# Substitutions in a minibinder against a Mesorhizobium STAS domain-containing protein

The target was a STAS domain-containing protein from Mesorhizobium.

Target sequence: MQSDTDDIEGQSAPKGGQKVRLKTLADLDRRTTAARVVFELRDSLAADLGGKANLSVMKLELIDGVACLGAMLKDAAANYLEGKPIDIKEFMALTNAQRRLLADLG

Starting binder sequence: NPNLPKTIPDRVLVESLFEVLRFVKSQLEKNAKKEGGKEMNKKLISDFREFMTIDELEKLRAATDSEDDKKLAQYFIDLLKQ

Predicted structure:
């Protein structure tokens, strides 16, 4: 069980958190650049799948997951190109998680 | 090309997979220049075999019009056949 719940409305993760695991989009400060990337990808995915008003809650949660994983993968790719270390096995595992979420959406 | 991804979810997946291929190939090349890099590469190739099969790589190769990306997918197909 994670130390934070995924469904706490209006709550952000504790400041001391070092986790890079997926959180709900309600946990993000919408003003950050990282949050903007996630919301743009989420909105693009929702539009492609018929629009937010036409998607079930379950589909919207899967779209949120895909968007968060996509942003994490892009951030890792950018860090690697800048010469910062990344864990390639972890990167492959995150890509597999995205694969599974995308399969559930389809 | 009928094999190109047609939806945003499918495009996201294909893009992510090619990014993994670029990173793994770059790391294999870096390791090849280091002492002990051959053993590091044996482990990395072993991890990659659990990640993608030859059949999946063939489908990925077909899912792009980029000649560079086709060569990249083919590189791993050839690597896994060894």
């Amino acid at each position: 069980m994670q130390s934070d719940t995924d469904d706490i409305e209006g709550q952000s993760a504790p400041k001391g958190g070092q986790k890079v695991r997926l959180k709900t989009l309600a946990d993000l400060d919408r003003r950050t650049t990282a949050a903007r990337v996630v919301f743009e990808l989420r909105d693009s995915l929702a539009a492609d799948l018929g629009g937010k008003a036409n998607l079930s809650v379950m589909k919207l949660e899967l779209i949120d997951g895909v968007a968060c994983l996509g942003a994490m993968l892009k951030d890792a790719a950018a860090n690697y190109l800048e010469g910062k270390p990344i864990d390639i096995k972890e990167f492959m595992a995150l890509t597999n998680a995205q694969r599974r979420l995308l399969a559930d959406l389809g | 090309n009928p094999n190109l991804p047609k939806t945003i979810p499918d495009r996201v997946l294909v893009e992510s997979l090619f990014e993994v291929l670029r990173f793994v190939k770059s790391q294999l090349e870096k390791n090849a220049k280091k002492e002990g890099g051959k053993e590091m590469n044996k482990k990395l190739i072993s991890d990659f075999r659990e990640f993608m099969t030859i059949d999946e790589l063939e489908k990925l190769r077909a899912a792009t019009d980029s000649e560079d990306d086709k060569k990249l997918a083919q590189y791993f197909i050839d690597l896994l056949k060894q």

All structures and outcomes described here were computed predictions, and none was measured in a laboratory.

## The binder's second helix

Following F48->V, the target was predicted to be bound worse than by the starting design, the first incumbent. Neither binder could be placed reliably on the target, so contacts could not explain the decline.

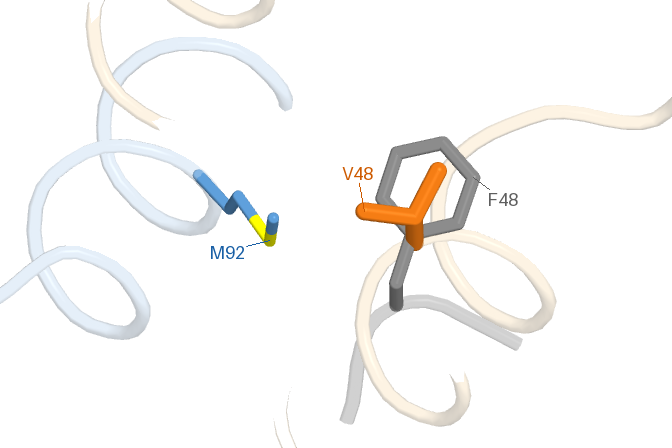
F48->V beside target M92, with the old side chain in gray, the new one in orange and the target in blue. Here and below, any dashes link polar atoms that lie close in one sampled model; some don't hold up in repeat predictions, and the text doesn't count them.

In the L44->Q/F51->L candidate, predicted recognition of the target was poorer. Its binding mode was also uncertain, and the effects of the two substitutions could not be separated.

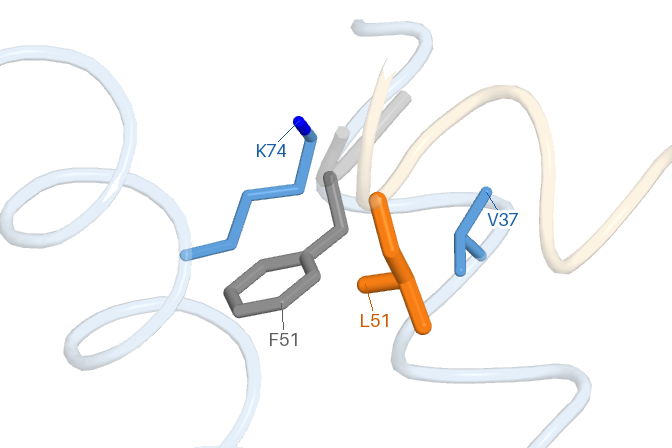
F51->L with target V37 and K74, the old binder superimposed on the new pose.

Against the target, F51->I made for a worse binder in the prediction. Again there were no dependable contacts to interpret, and the starting design remained the incumbent.

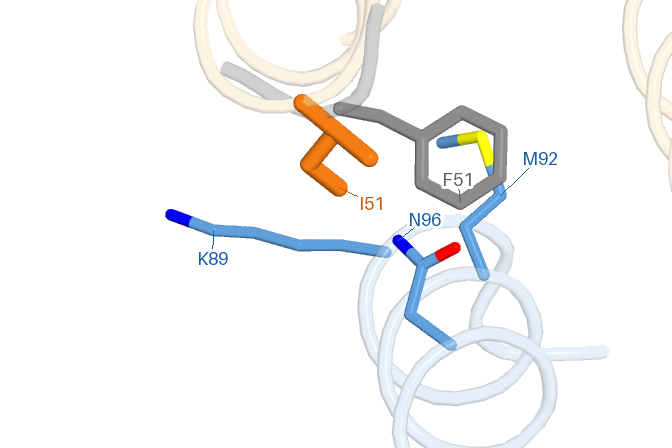
F51->I with target K89, M92 and N96, the old binder superimposed on the new pose.

## The start of the binder's first helix

Once P9->R was introduced, predicted binding became far tighter. The complex now had a well-defined arrangement, with binder R9 resting against target L102. Arginine's long aliphatic stem may have supplied a contact that this poorly anchored design needed. The candidate became the incumbent.

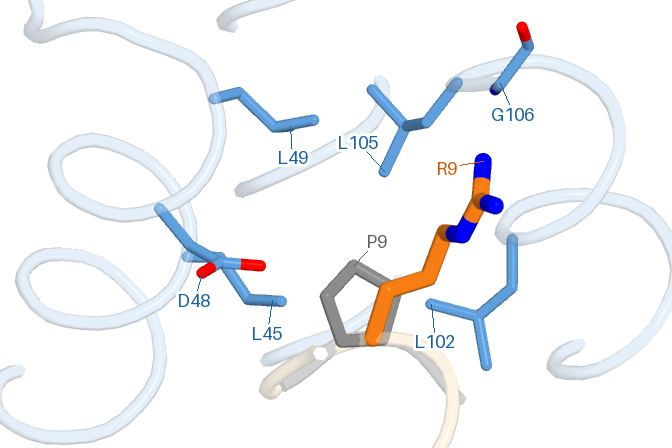
P9->R among target L45, D48, L49, L102 and L105.

## The contact faces of the first and second helices

Following F51->H, the target was expected to be bound far worse than by the incumbent. Binder F51 had lain against target M92, T95 and N96, with its backbone hydrogen-bonded to target R99, whereas the candidate had no reliable placement. Histidine retained a ring, but perhaps one too small and polar for this patch.

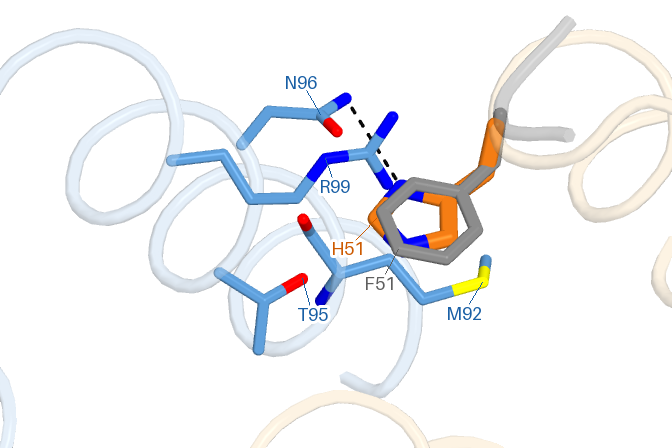
F51->H with target M92, T95, N96 and R99.

In the R9->V/V20->Q candidate, computed recognition was far poorer, and the binding mode became uncertain. Binder R9 had touched target L102, while binder V20 had sat against target F91, M92 and T95. Either shortening the first side chain or putting an amide into the largely nonpolar surroundings of the second could have been responsible.

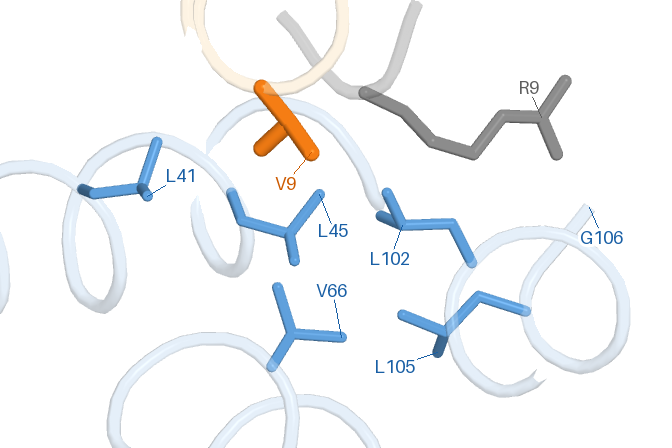
R9->V among target L41, L45, V66, L102 and L105.

Against the target, D47->F made for a far worse predicted binder. Binder D47 had contacted target K89, but with phenylalanine no convincing complex emerged. The bulky ring may have been difficult to accommodate there.

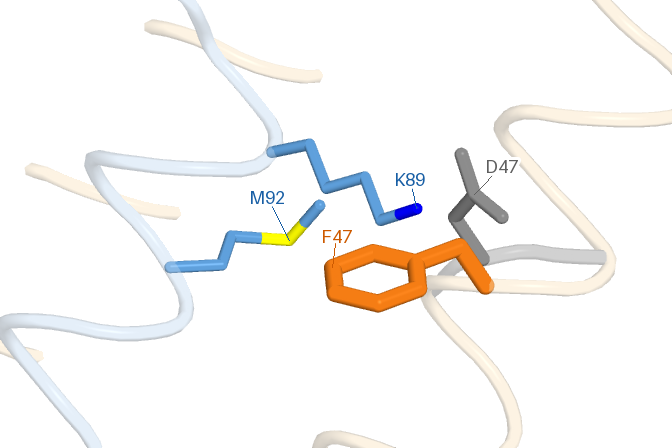
D47->F beside target K89 and M92.

Once F51->I was introduced, this time alongside binder R9, modelled binding became far weaker. The defined fit against target M92, T95 and N96 gave way to an uncertain placement, suggesting that a branched hydrophobic side chain could not stand in for the flat ring.

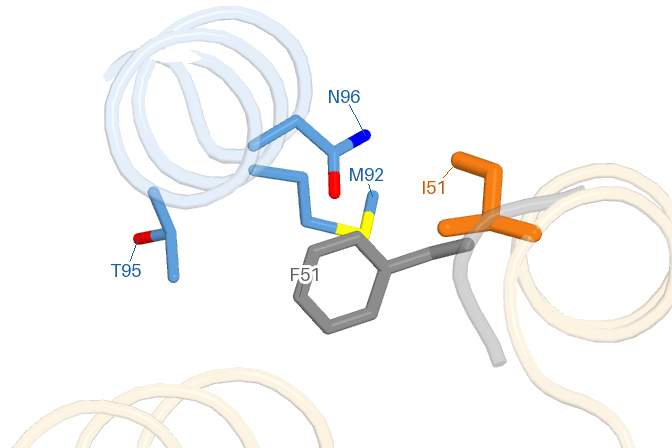
F51->I with target M92, T95 and N96, the candidate superimposed on the earlier design's pose.

## The middle of the first helix

Following S16->Q, the target was predicted to be bound far better than by the incumbent. Binder S16 had hydrogen-bonded to target Q98. Glutamine bonded instead to target T95 and packed against both that residue and target L73, probably because its greater length put them within reach. Elsewhere, binder F23 gained contact with target L81, and binder L44 with target I88. This candidate, carrying R9 and Q16, became the incumbent.

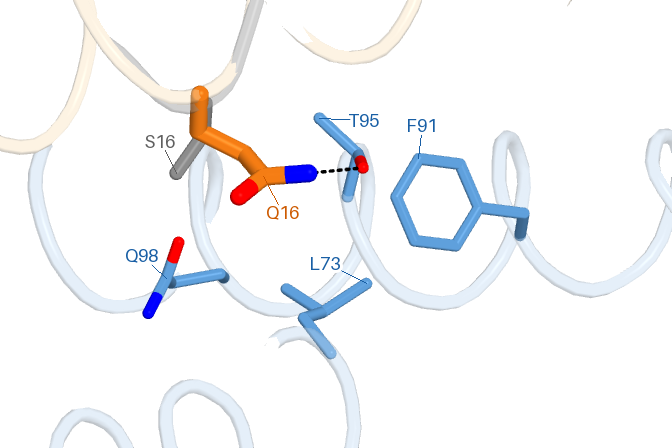
S16->Q with target L73, F91, T95 and Q98.

## The target surface around K89 and T95

In the D47->L candidate, predicted recognition was essentially intact. In the incumbent, binder D47 formed a salt bridge with target K89. Leucine gave up that charge pairing but still touched the lysine and also reached target M92, so added packing may have offset the loss.

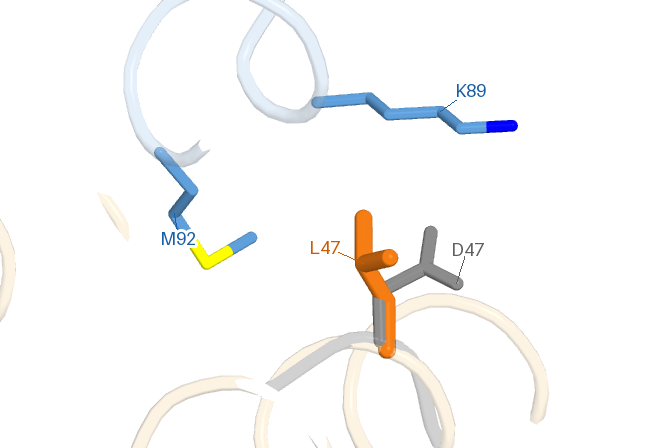
D47->L beside target K89 and M92.

Against the target, D47->P left computed binding about unchanged. Proline likewise exchanged the salt bridge for packing against target K89 and M92, and binder F48 also came into contact with that methionine. The salt bridge thus appeared dispensable in this background, although neither substitution was carried forward.

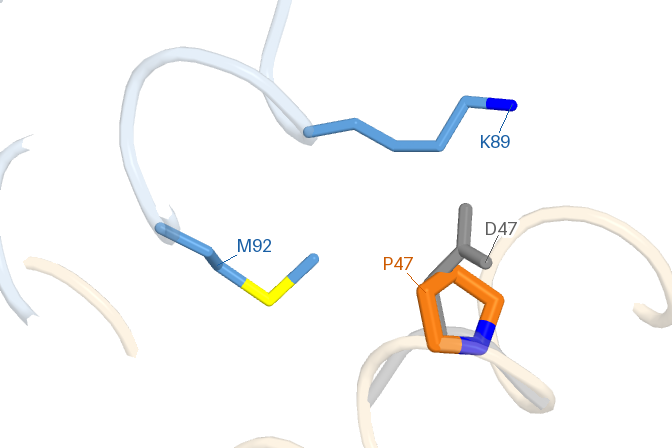
D47->P beside target K89 and M92.

Once F51->E was introduced, expected binding became far weaker, and the binder could no longer be positioned with confidence. A carboxylate was presumably a poor replacement for the ring covering target M92, T95 and N96, even with the target's positively charged R99 nearby.

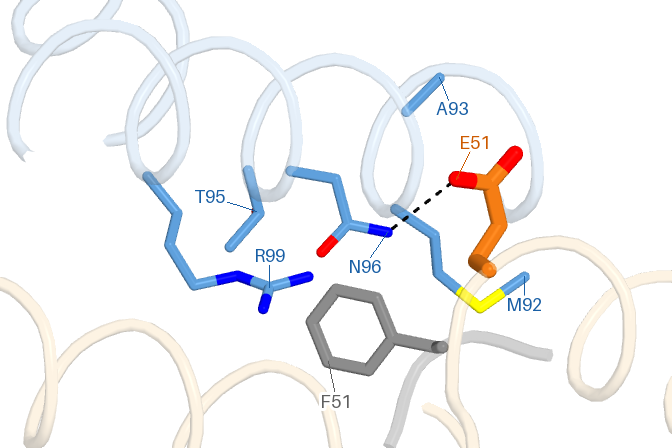
F51->E with target M92, A93, T95, N96 and R99.

Following Q16->F, the target was predicted to be bound far worse than by the incumbent, with no trustworthy arrangement of the complex. Phenylalanine could not reproduce glutamine's hydrogen bond to target T95, and its ring may have crowded the space beside target L73.

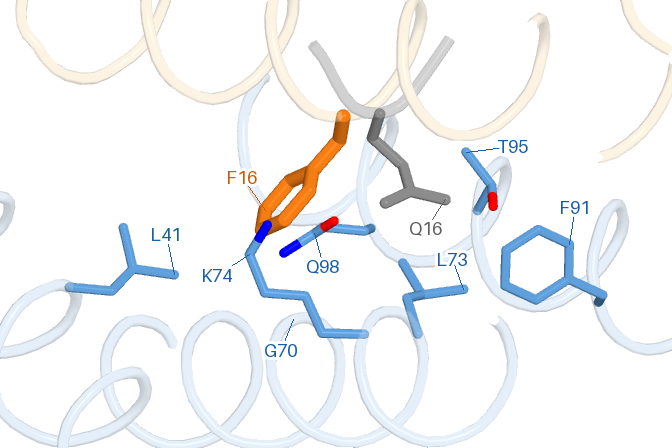
Q16->F among target L73, K74, F91, T95 and Q98.

In the F51->S candidate, modelled recognition was far poorer and the binding mode was unresolved. Serine probably offered too little nonpolar surface to replace the ring's contacts with target M92, T95 and N96.

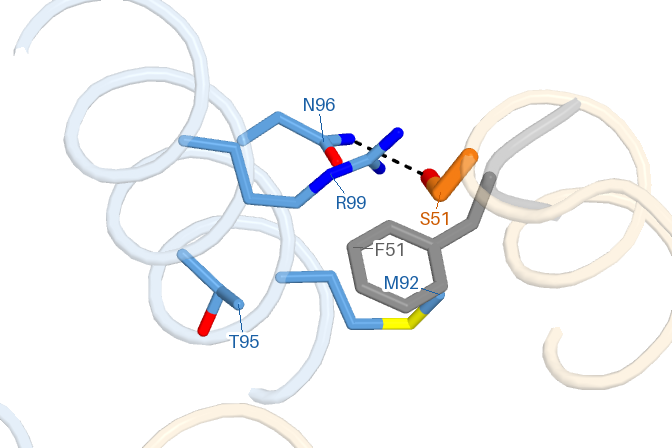
F51->S with target M92, T95, N96 and R99.

## The two ends of the first helix

Against the target, I8->L/R9->P made for a binder of about the same predicted strength, and the incumbent was retained. Binder L8 met target S44, L45 and D48, as isoleucine had. Binder position 9 switched its contact from target L102 to L45, while binder L13 picked up target L102. Arginine was therefore not always required. Binder L8, the L13 contact or the previously acquired Q16 might have compensated, but this candidate could not distinguish among them.

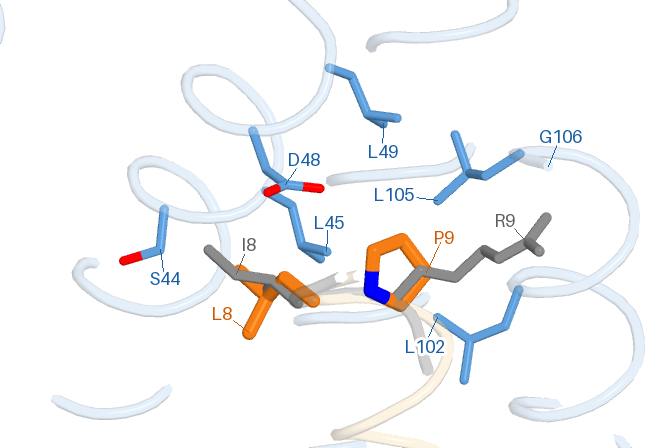
I8->L/R9->P with target S44, L45, D48, L49 and L102.

Once F23->I/V24->I was introduced, predicted binding became tighter. Binder I23 kept the contacts with target A77, Y80 and F91 and traded target L81 for I88. Binder V24 had only grazed target I88 and M92, whereas the larger I24 packed against both. Binder E19 shifted from target F91 to A77, and binder Q27 gained target Y80, while binder V20 lost target M92 and binder L44 lost target I88. The pair may have fitted this hydrophobic patch more closely, although neither substitution could be credited alone. Both were kept.

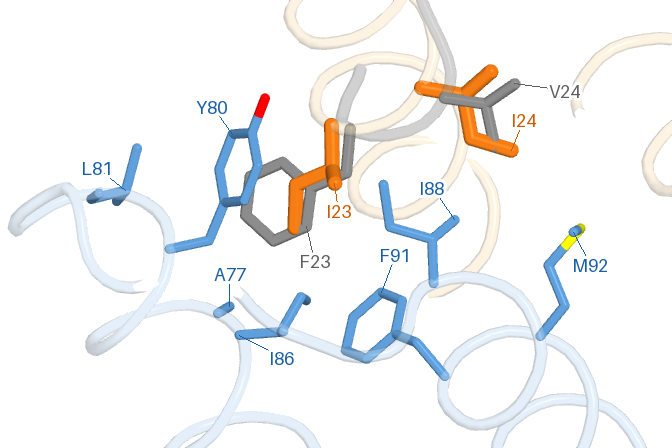
F23->I/V24->I among target A77, Y80, L81, I88, F91 and M92.

## The interface as a whole

The best design carried P9->R/S16->Q/F23->I/V24->I. It had a confidently modelled interface and was predicted to bind far better than the starting design.

Final binder sequence: NPNLPKTIRDRVLVEQLFEVLRIIKSQLEKNAKKEGGKEMNKKLISDFREFMTIDELEKLRAATDSEDDKKLAQYFIDLLKQ

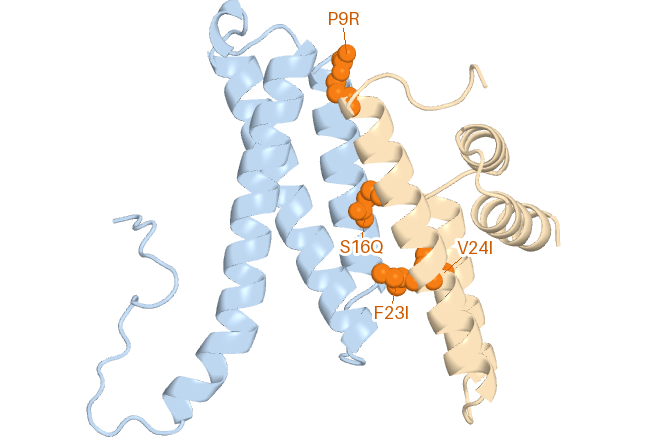
The whole final complex, with the target in pale blue, the binder in pale orange and the side chains that differ from the start as orange spheres.

The predictions favored a binder whose first helix laid aliphatic side chains along the target: I8 against target L45, V12 against target L102, V20 against target F91, and I23 and I24 around target I88. Polar groups complemented this packing. Binder position 16 did best with glutamine, which could both pack against and hydrogen-bond to target T95. Arginine at binder position 9, which in the final design met target L49 and L102 and bonded to the backbone of target L105, helped greatly in the starting background but was replaceable in a later one. Binder S26 and Q27 hydrogen-bonded to target Y80, and binder E56 paired with target R99, although these positions were never varied.

On the binder's second helix, the predictions favored phenylalanine at position 51, against target M92, T95 and N96, over every alternative tried, while position 47 accepted aspartate, leucine or proline. They argued against replacing binder F51, placing phenylalanine at binder position 16 or 47, and shrinking binder F48 to valine. Glutamine at binder position 20 or 44 was also suspect, though each was tested only as part of a pair.